User: Which surface of this bacterial YdhG-like domain-containing protein does the 94-residue minibinder cover?

Target: MKSNTTTVEAYLAELTPEQRSVIEPVRQTILQHLPAGFVESFAWGMLSYEVPLARFPDTYNQQPLSYVALAAQKKHYSLYLMCVAYDEPAVAWLQAQFRQAGKKFDMGKSCLRFRKLDDLPLAVVAEVIQRYSVDEYIGYYQAMRREG

Starting binder: MTEEEKEFLRRMEFDLQDFLEMAIDQFIDMKENGEENAEEKLKELFKEFFKEDDEFSGLAKEFADFIVDNPDDAIENPDEFFEKVIEIYRKYKK

The predicted pose of the binder on its target:
């Protein structure tokens, strides 16, 4: 189902009322704090926040550089924080903020998983989304590619 | 593997790990929803990510086959399963 939709609007329309009550506040937090130059799109079956190819085309296989992604899954919600996934101090800070808020920190490499809106401290998410300007993130990506 | 291939793989590591996590998460979701074509859709995601890059065609196939062949493991222990997939990448990178 999720991989069959092609637009943000179609995806949002397919959400159940419960899923919308979680996705919409998180999406609004992203939109309110997303630095200028990142754009909302639909990619990989999820809401995607990315650097447009017109701005930075020098990516692997011409895929727009991804900053954040958000999806409703069957048993949880996934917030992909590519913006800081390889920034160890930022991840440590994020974990500490979840601990201070009394929330379970359930994060893989980039995917922060949660079951209900209250699991997610939105102010903390807002801060992490503001971590890099578009230019800083492009520079960070380019530096990681050169090292690698 | 040549030094150019090693350098290219290092450059890709940032993109590939995030993609693998997203792909596995989506595959698990499709299987839990009973989608009959979950395996085909996973293979299409890999084709889209790796298309026009023959150097990684063997790696993409190995990832897709491993994920498709181990659906119960992916469902029961998704974090542990993701680490197994990353181990495949690291072996290929060597």
């Amino acid at each position: 189902m999720k991989s069959n939709t092609t637009t943000v609007e179609a995806y949002l329309a397919e959400l159940t009322p419960e899923q919308r009550s979680v996705i919409e506040p998180v999406r609004q937090t992203i939109l309110q704090h997303l630095p200028a130059g990142f754009v909302e799109s639909f990619a990989w079956g999820m809401l995607s926040y990315e650097v447009p190819l017109a701005r930075f085309p020098d990516t692997y296989n011409q895929q727009p550089l991804s900053y954040v992604a958000l999806a409703a899954q069957k048993k949880h919600y996934s917030l992909y924080l590519m913006c800081v996934a390889y920034d160890e101090p930022a991840v440590a800070w994020l974990q500490a903020q979840f601990r201070q808020a009394g929330k379970k920190f359930d994060m893989g490499k980039s995917c922060l998983r949660f079951r209900k809106l209250d699991d997610l401290p939105l102010a903390v998410v807002a801060e992490v989304i503001q971590r890099y300007s578009v230019d800083e993130y492009i520079g960070y990506y380019q530096a990681m590619r050169r090292e690698g | 593997m040549t030094e150019e291939e090693k350098e290219f793989l290092r450059r890709m590591e940032f993109d590939l790990q995030d993609f693998l996590e997203m792909a596995i998460d989506q595959f698990i979701d499709m299987k839990e929803n009973g989608e009959e074509n979950a395996e085909e859709k996973l293979k299409e995601l890999f084709k889209e990510f790796f298309k026009e890059d023959d150097e990684f065609s063997g790696l993409a196939k190995e990832f897709a086959d491993f994920i498709v062949d181990n659906p119960d493991d992916a469902i029961e222990n998704p974090d542990e399963f993701f680490e197994k997939v990353i181990e495949i990448y690291r072996k290929y990178k060597k």

Advisor: Its first helix lies across the target's strands and surrounding loops, a patch of aromatic, methionine and polar side chains. Its second helix meets target Trp44 and Tyr60. All structures and binding changes here are computed, with no measurement to confirm them. Each trial is compared with the parent sequence, the best design so far.

User: What does R10H do to the strength of the complex?

Advisor: Nothing notable is predicted, so the parent sequence stays. Binder Arg10 grazes the target's C-terminus. Histidine adds hydrogen bonds to the backbone of target Met144 and Arg145, but packing lost elsewhere may offset them.

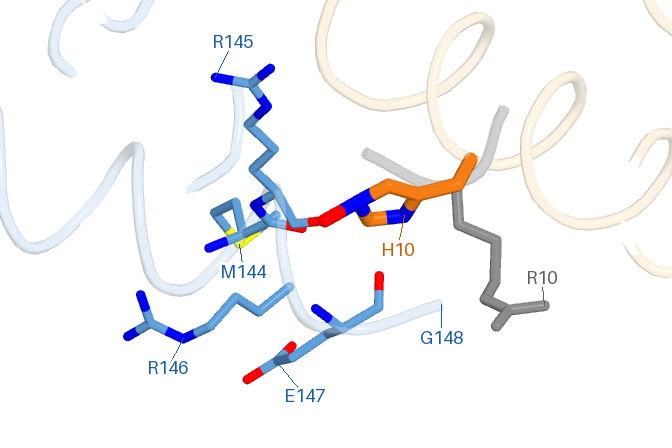
R10H, with the old side chain gray, the new one orange and target Met144 through Gly148 blue. Here and below, any dashes link polar atoms that lie close in one sampled model; the discussion ignores those that don't recur across predictions.

User: Describe the change in affinity from Q26Y.

Advisor: Predicted affinity falls. Binder Gln26 hydrogen-bonds to the backbone of target Trp44 and rests against Met46. Tyrosine may be too bulky there, though the variant cannot be placed reliably.

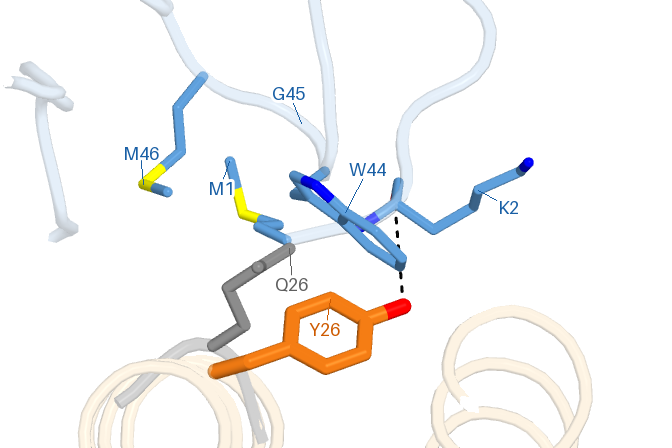
Q26Y beside target Trp44, Gly45 and Met46.

User: If D25L is introduced, what happens to binding?

Advisor: Modelled binding decreases. Binder Asp25 hydrogen-bonds to target Gln73, His76, Ser78 and Tyr80. Leucine's side chain cannot do that, a likely cause, although its own position is uncertain.

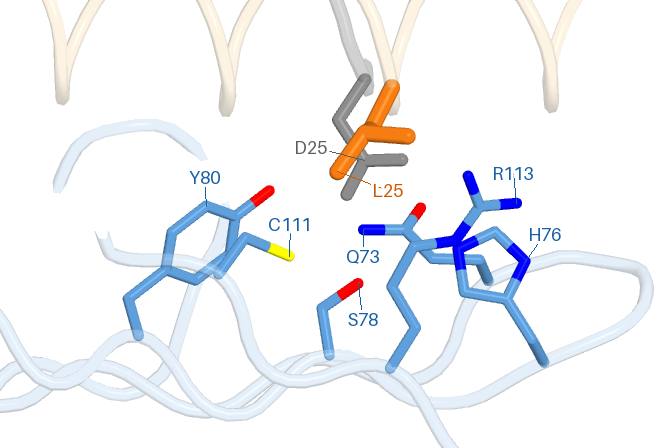
D25L with target Gln73, His76, Ser78 and Tyr80.

User: What is the expected affinity change for D29Q?

Advisor: A decrease is expected. Binder Asp29 lies against target Gln73 and bonds to the Lys74 backbone. Glutamine may be too long, but there is no dependable structure to check.

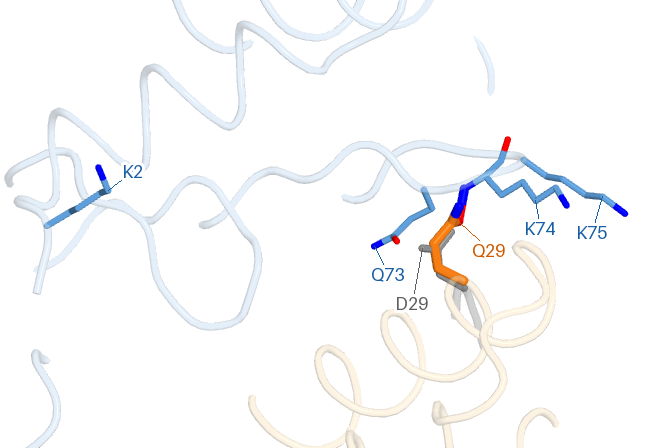
D29Q near target Gln73, Lys74 and Lys75.

User: How does F14P/D18F affect recognition of the target?

Advisor: Predicted recognition improves, making this the parent sequence. In the binder's first helix, Pro14 keeps phenylalanine's target neighbours and adds Arg145. Binder Phe18 gives up aspartate's hydrogen bonds to target Tyr86 and Ser110, retains Met82 and reaches Ser66 and Tyr80. Covering that largely nonpolar patch plausibly helps, but neither substitution is tested alone.

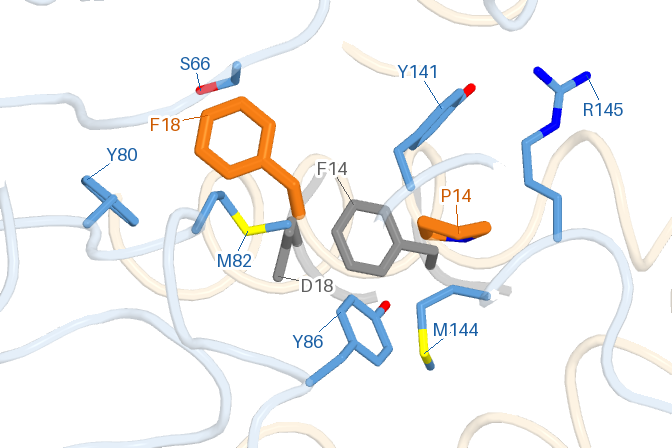
F14P/D18F with target Ser66, Tyr80, Met82, Tyr86 and Met144.

User: Q17E: keep or toss?

Advisor: Keep; predicted binding improves greatly, and it joins the parent sequence. Binder Gln17 touches target Tyr86 and Lys109. Glutamate leaves Lys109 but restores a hydrogen bond to Tyr86 lost in the previous trial, perhaps because carboxylates are strong acceptors. Binder Lys51 also gains contact with target Tyr60.

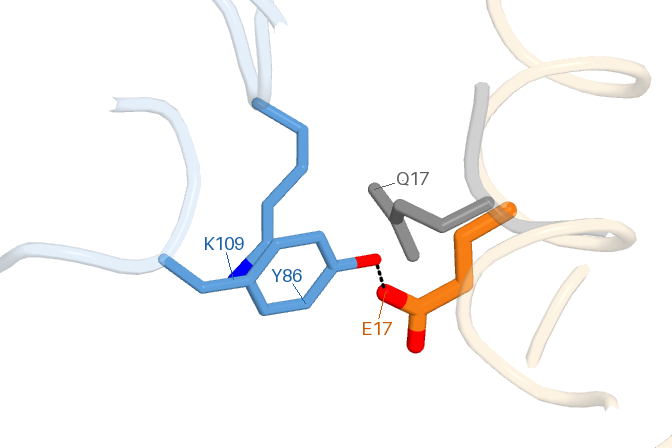
Q17E beside target Tyr86 and Lys109.

User: What does D29N do to the strength of the complex?

Advisor: It strengthens the modelled complex and is carried forward. Binder Asn29 keeps the bond to target Lys74's backbone and adds one to Gln73, while binder Asp25 gains packing. Since glutamine fares worse here, albeit in an earlier parent sequence, the site seems to suit a short amide.

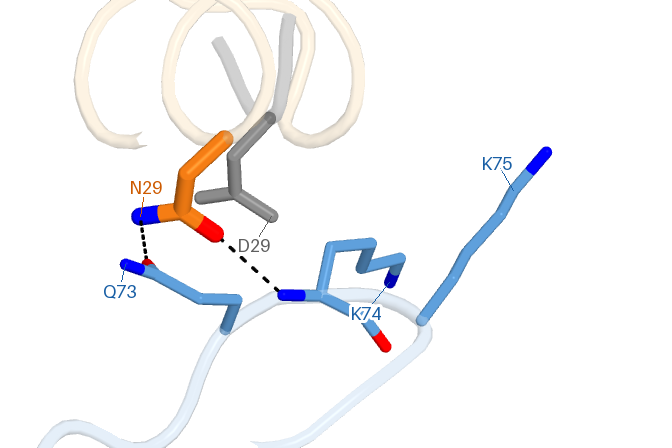
D29N near target Gln73, Lys74 and Lys75.

User: Describe the affinity change from E21Q.

Advisor: Predicted affinity falls sharply. Binder Glu21 hydrogen-bonds to the backbone of target Lys109, Ser110 and Cys111. Glutamine loses the Lys109 bond and much of the packing, and binder Asp25 loses bonds too. The loop's backbone NH groups probably favor a negative charge.

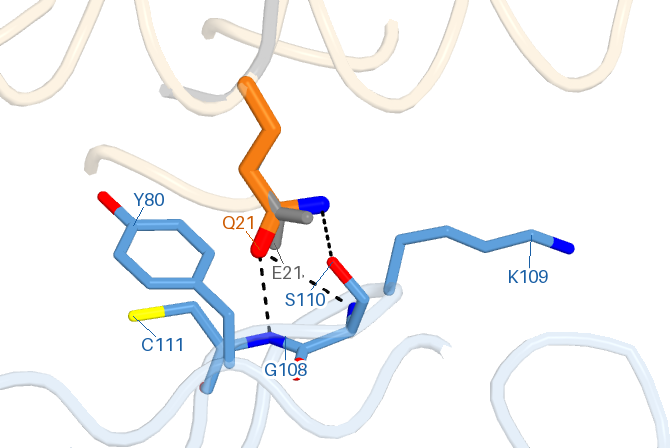
E21Q with target Tyr80 and Gly108 through Cys111.

User: What happens to binding with F49I?

Advisor: Computed binding decreases greatly. Phe49, on the binder's second helix, contacts both target Trp44 and Tyr60. Isoleucine packs only against Trp44, and its backbone hydrogen bond moves from target Asn61 to Tyr60. Spanning both aromatics may take a broad ring.

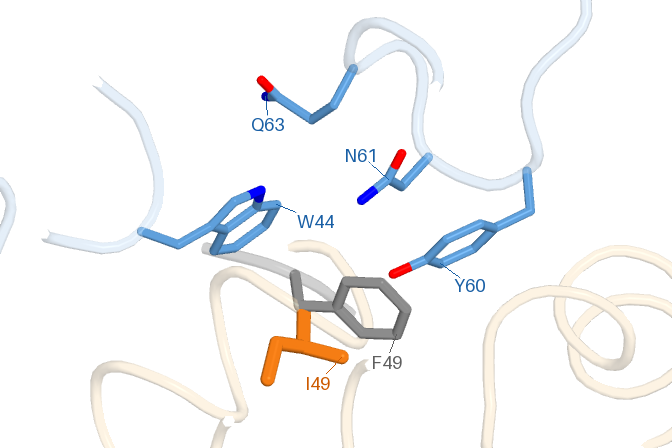
F49I among target Trp44, Tyr60 and Asn61.

User: What affinity change is expected for M12H/F49I?

Advisor: A predicted decrease. Binder Met12 nestles against target Tyr60 and Arg145, which histidine only brushes, and binder Ile49 again loses the Tyr60 packing. The contacts do not explain why the drop is milder than with F49I alone.

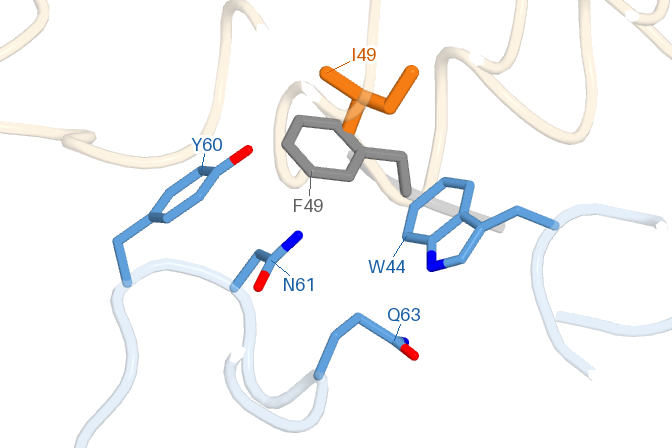
F49I, from the pair, with target Trp44, Tyr60 and Asn61.

User: Could you explain how E21Q/Q26T affects recognition?

Advisor: Modelled recognition suffers badly. Binder Gln21 loses the backbone bonds to the target's Lys109 loop, and the shorter binder Thr26 loses those to target Trp44 and Gln73. E21Q alone is already very costly, so threonine's share is unclear.

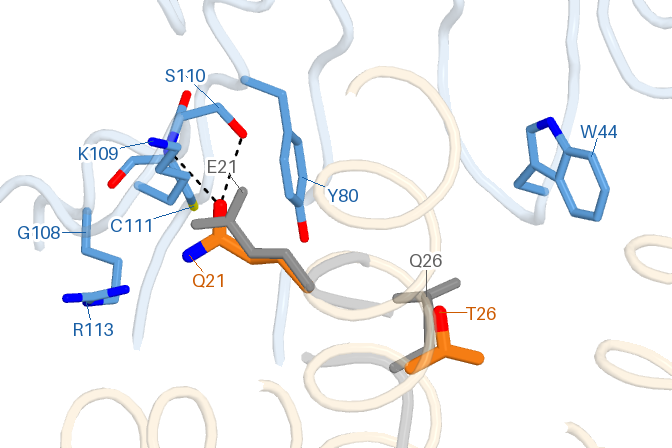
E21Q/Q26T with target Trp44, Tyr80, Ser110 and Cys111.

User: D15F: keep or toss?

Advisor: Toss; predicted binding worsens. Binder Asp15 hydrogen-bonds to target Tyr141, whereas phenylalanine lies against target Leu65. The new nonpolar contact apparently cannot replace the polar one.

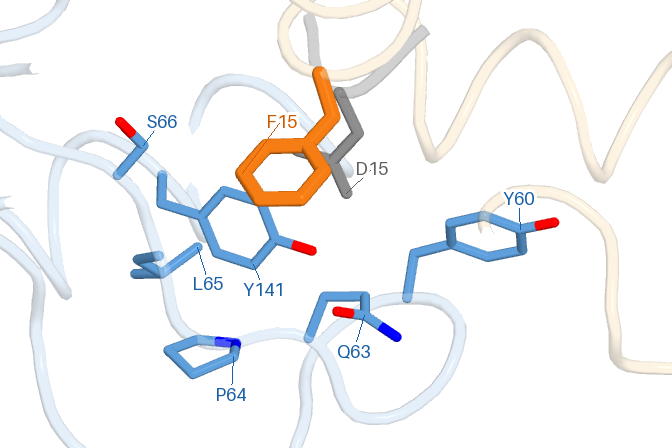
D15F near target Tyr60, Leu65 and Tyr141.

User: What does M12A do to the complex's strength?

Advisor: It is predicted to weaken it. Binder Ala12 still touches target Tyr60 but no longer reaches Arg145, suggesting that methionine's length is useful.

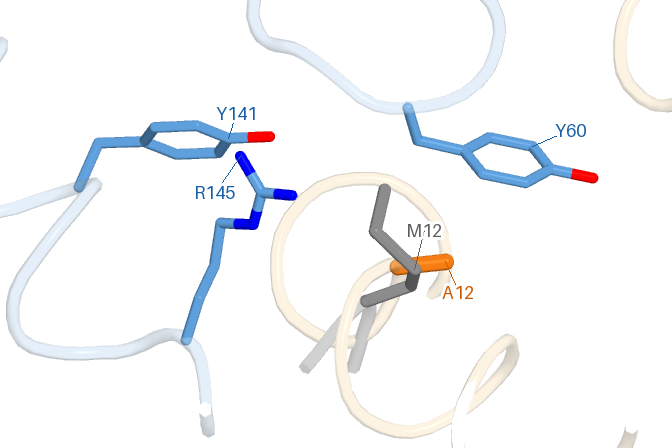
M12A with target Tyr60, Tyr141 and Arg145.

User: Describe what E48K does to affinity.

Advisor: Predicted affinity falls. Glu48, on the binder's second helix, leans on target Trp44 and makes backbone hydrogen bonds with Asn61 and Gln63. Lysine touches Trp44 and Gln63 but loses those bonds, possibly through a local shift.

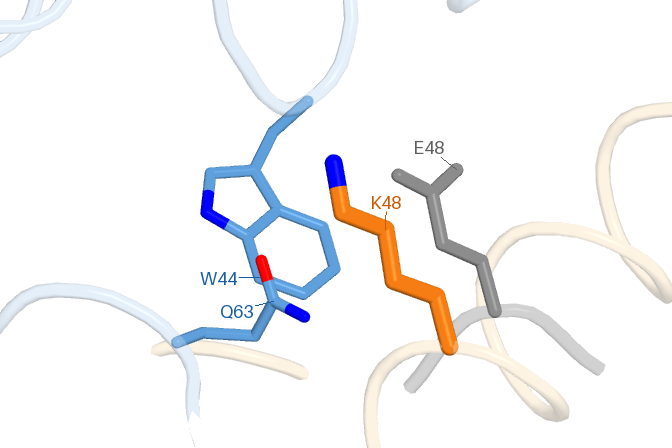
E48K beside target Trp44 and Gln63.

User: If E83D goes in, what happens to binding?

Advisor: Computed binding decreases. Neither side chain, on the binder's fifth helix, contacts the target consistently. Binder Gln26 loses its bond to target Gln73, but the contacts offer no direct explanation.

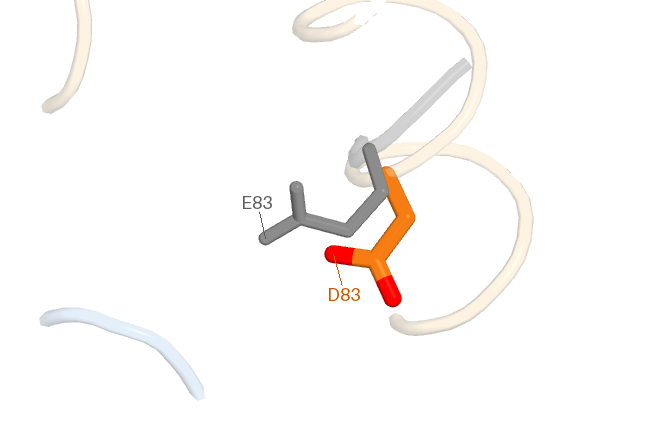
E83D, with no target residue close enough to draw.

User: What is the expected affinity change for L16I?

Advisor: None to speak of is expected, and the parent sequence stays. Although on the binder's first helix, neither residue has a lasting contact with the target.

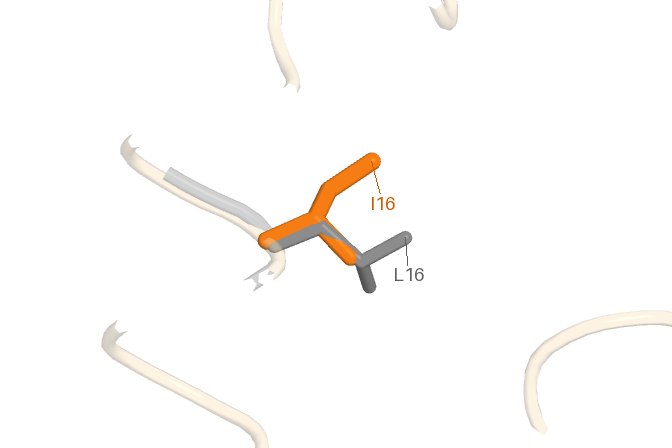
L16I, with no target residue near enough to show.

User: How does M12H/E48K affect recognition?

Advisor: Predicted recognition suffers greatly. Binder His12 loses steady contact with target Tyr60 and Arg145, binder Lys48 lacks the backbone bonds to target Asn61 and Gln63, and binder Asp15 leaves target Tyr141. The drop exceeds that of E48K alone, suggesting that histidine adds to the cost.

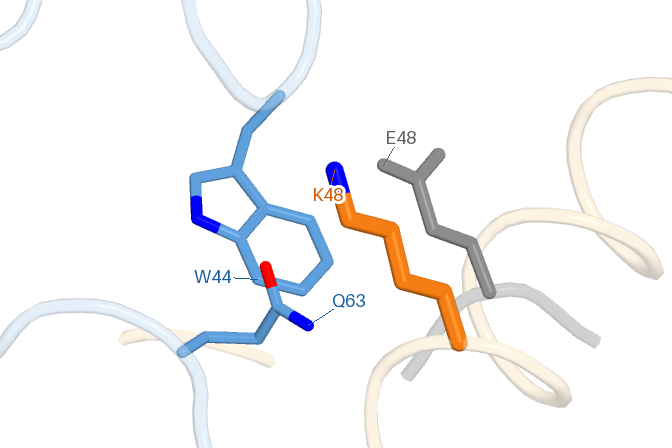
E48K, from the pair, with target Trp44 and Gln63.

User: Which design comes out best, and what does this target want?

Advisor: F14P/Q17E/D18F/D29N, which has a confidently modelled interface and is predicted to bind far better than the start.

Final binder: MTEEEKEFLRRMEPDLEFFLEMAIDQFINMKENGEENAEEKLKELFKEFFKEDDEFSGLAKEFADFIVDNPDDAIENPDEFFEKVIEIYRKYKK

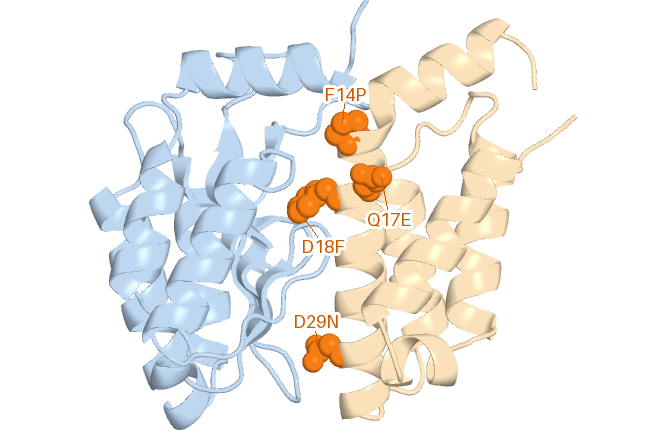
The final complex, with the target pale blue, the binder pale orange and the substituted side chains as orange spheres.

The predictions favor a first helix with well-placed polar groups. Binder Glu21 meets the backbone of the target's Lys109 loop, and binder Asp25 meets target Gln73, His76, Ser78 and Tyr80. Binder Asp15 and Glu17 offer carboxylates to target Tyr141 and Tyr86, respectively, while the amides of binder Gln26 and Asn29 engage target Gln73 and nearby backbone.

They also favor sizeable nonpolar side chains: binder Phe49 across target Trp44 and Tyr60, binder Met12 against target Tyr60 and Arg145, and binder Phe18, supported only together with Pro14, over target Tyr80 and Met82.

On the binder, they argue against neutralizing Glu21, making Asp15 or Asp25 hydrophobic, shrinking Met12 or Phe49, enlarging residues 26 or 29, reversing Glu48's charge and, for unclear reasons, shortening Glu83.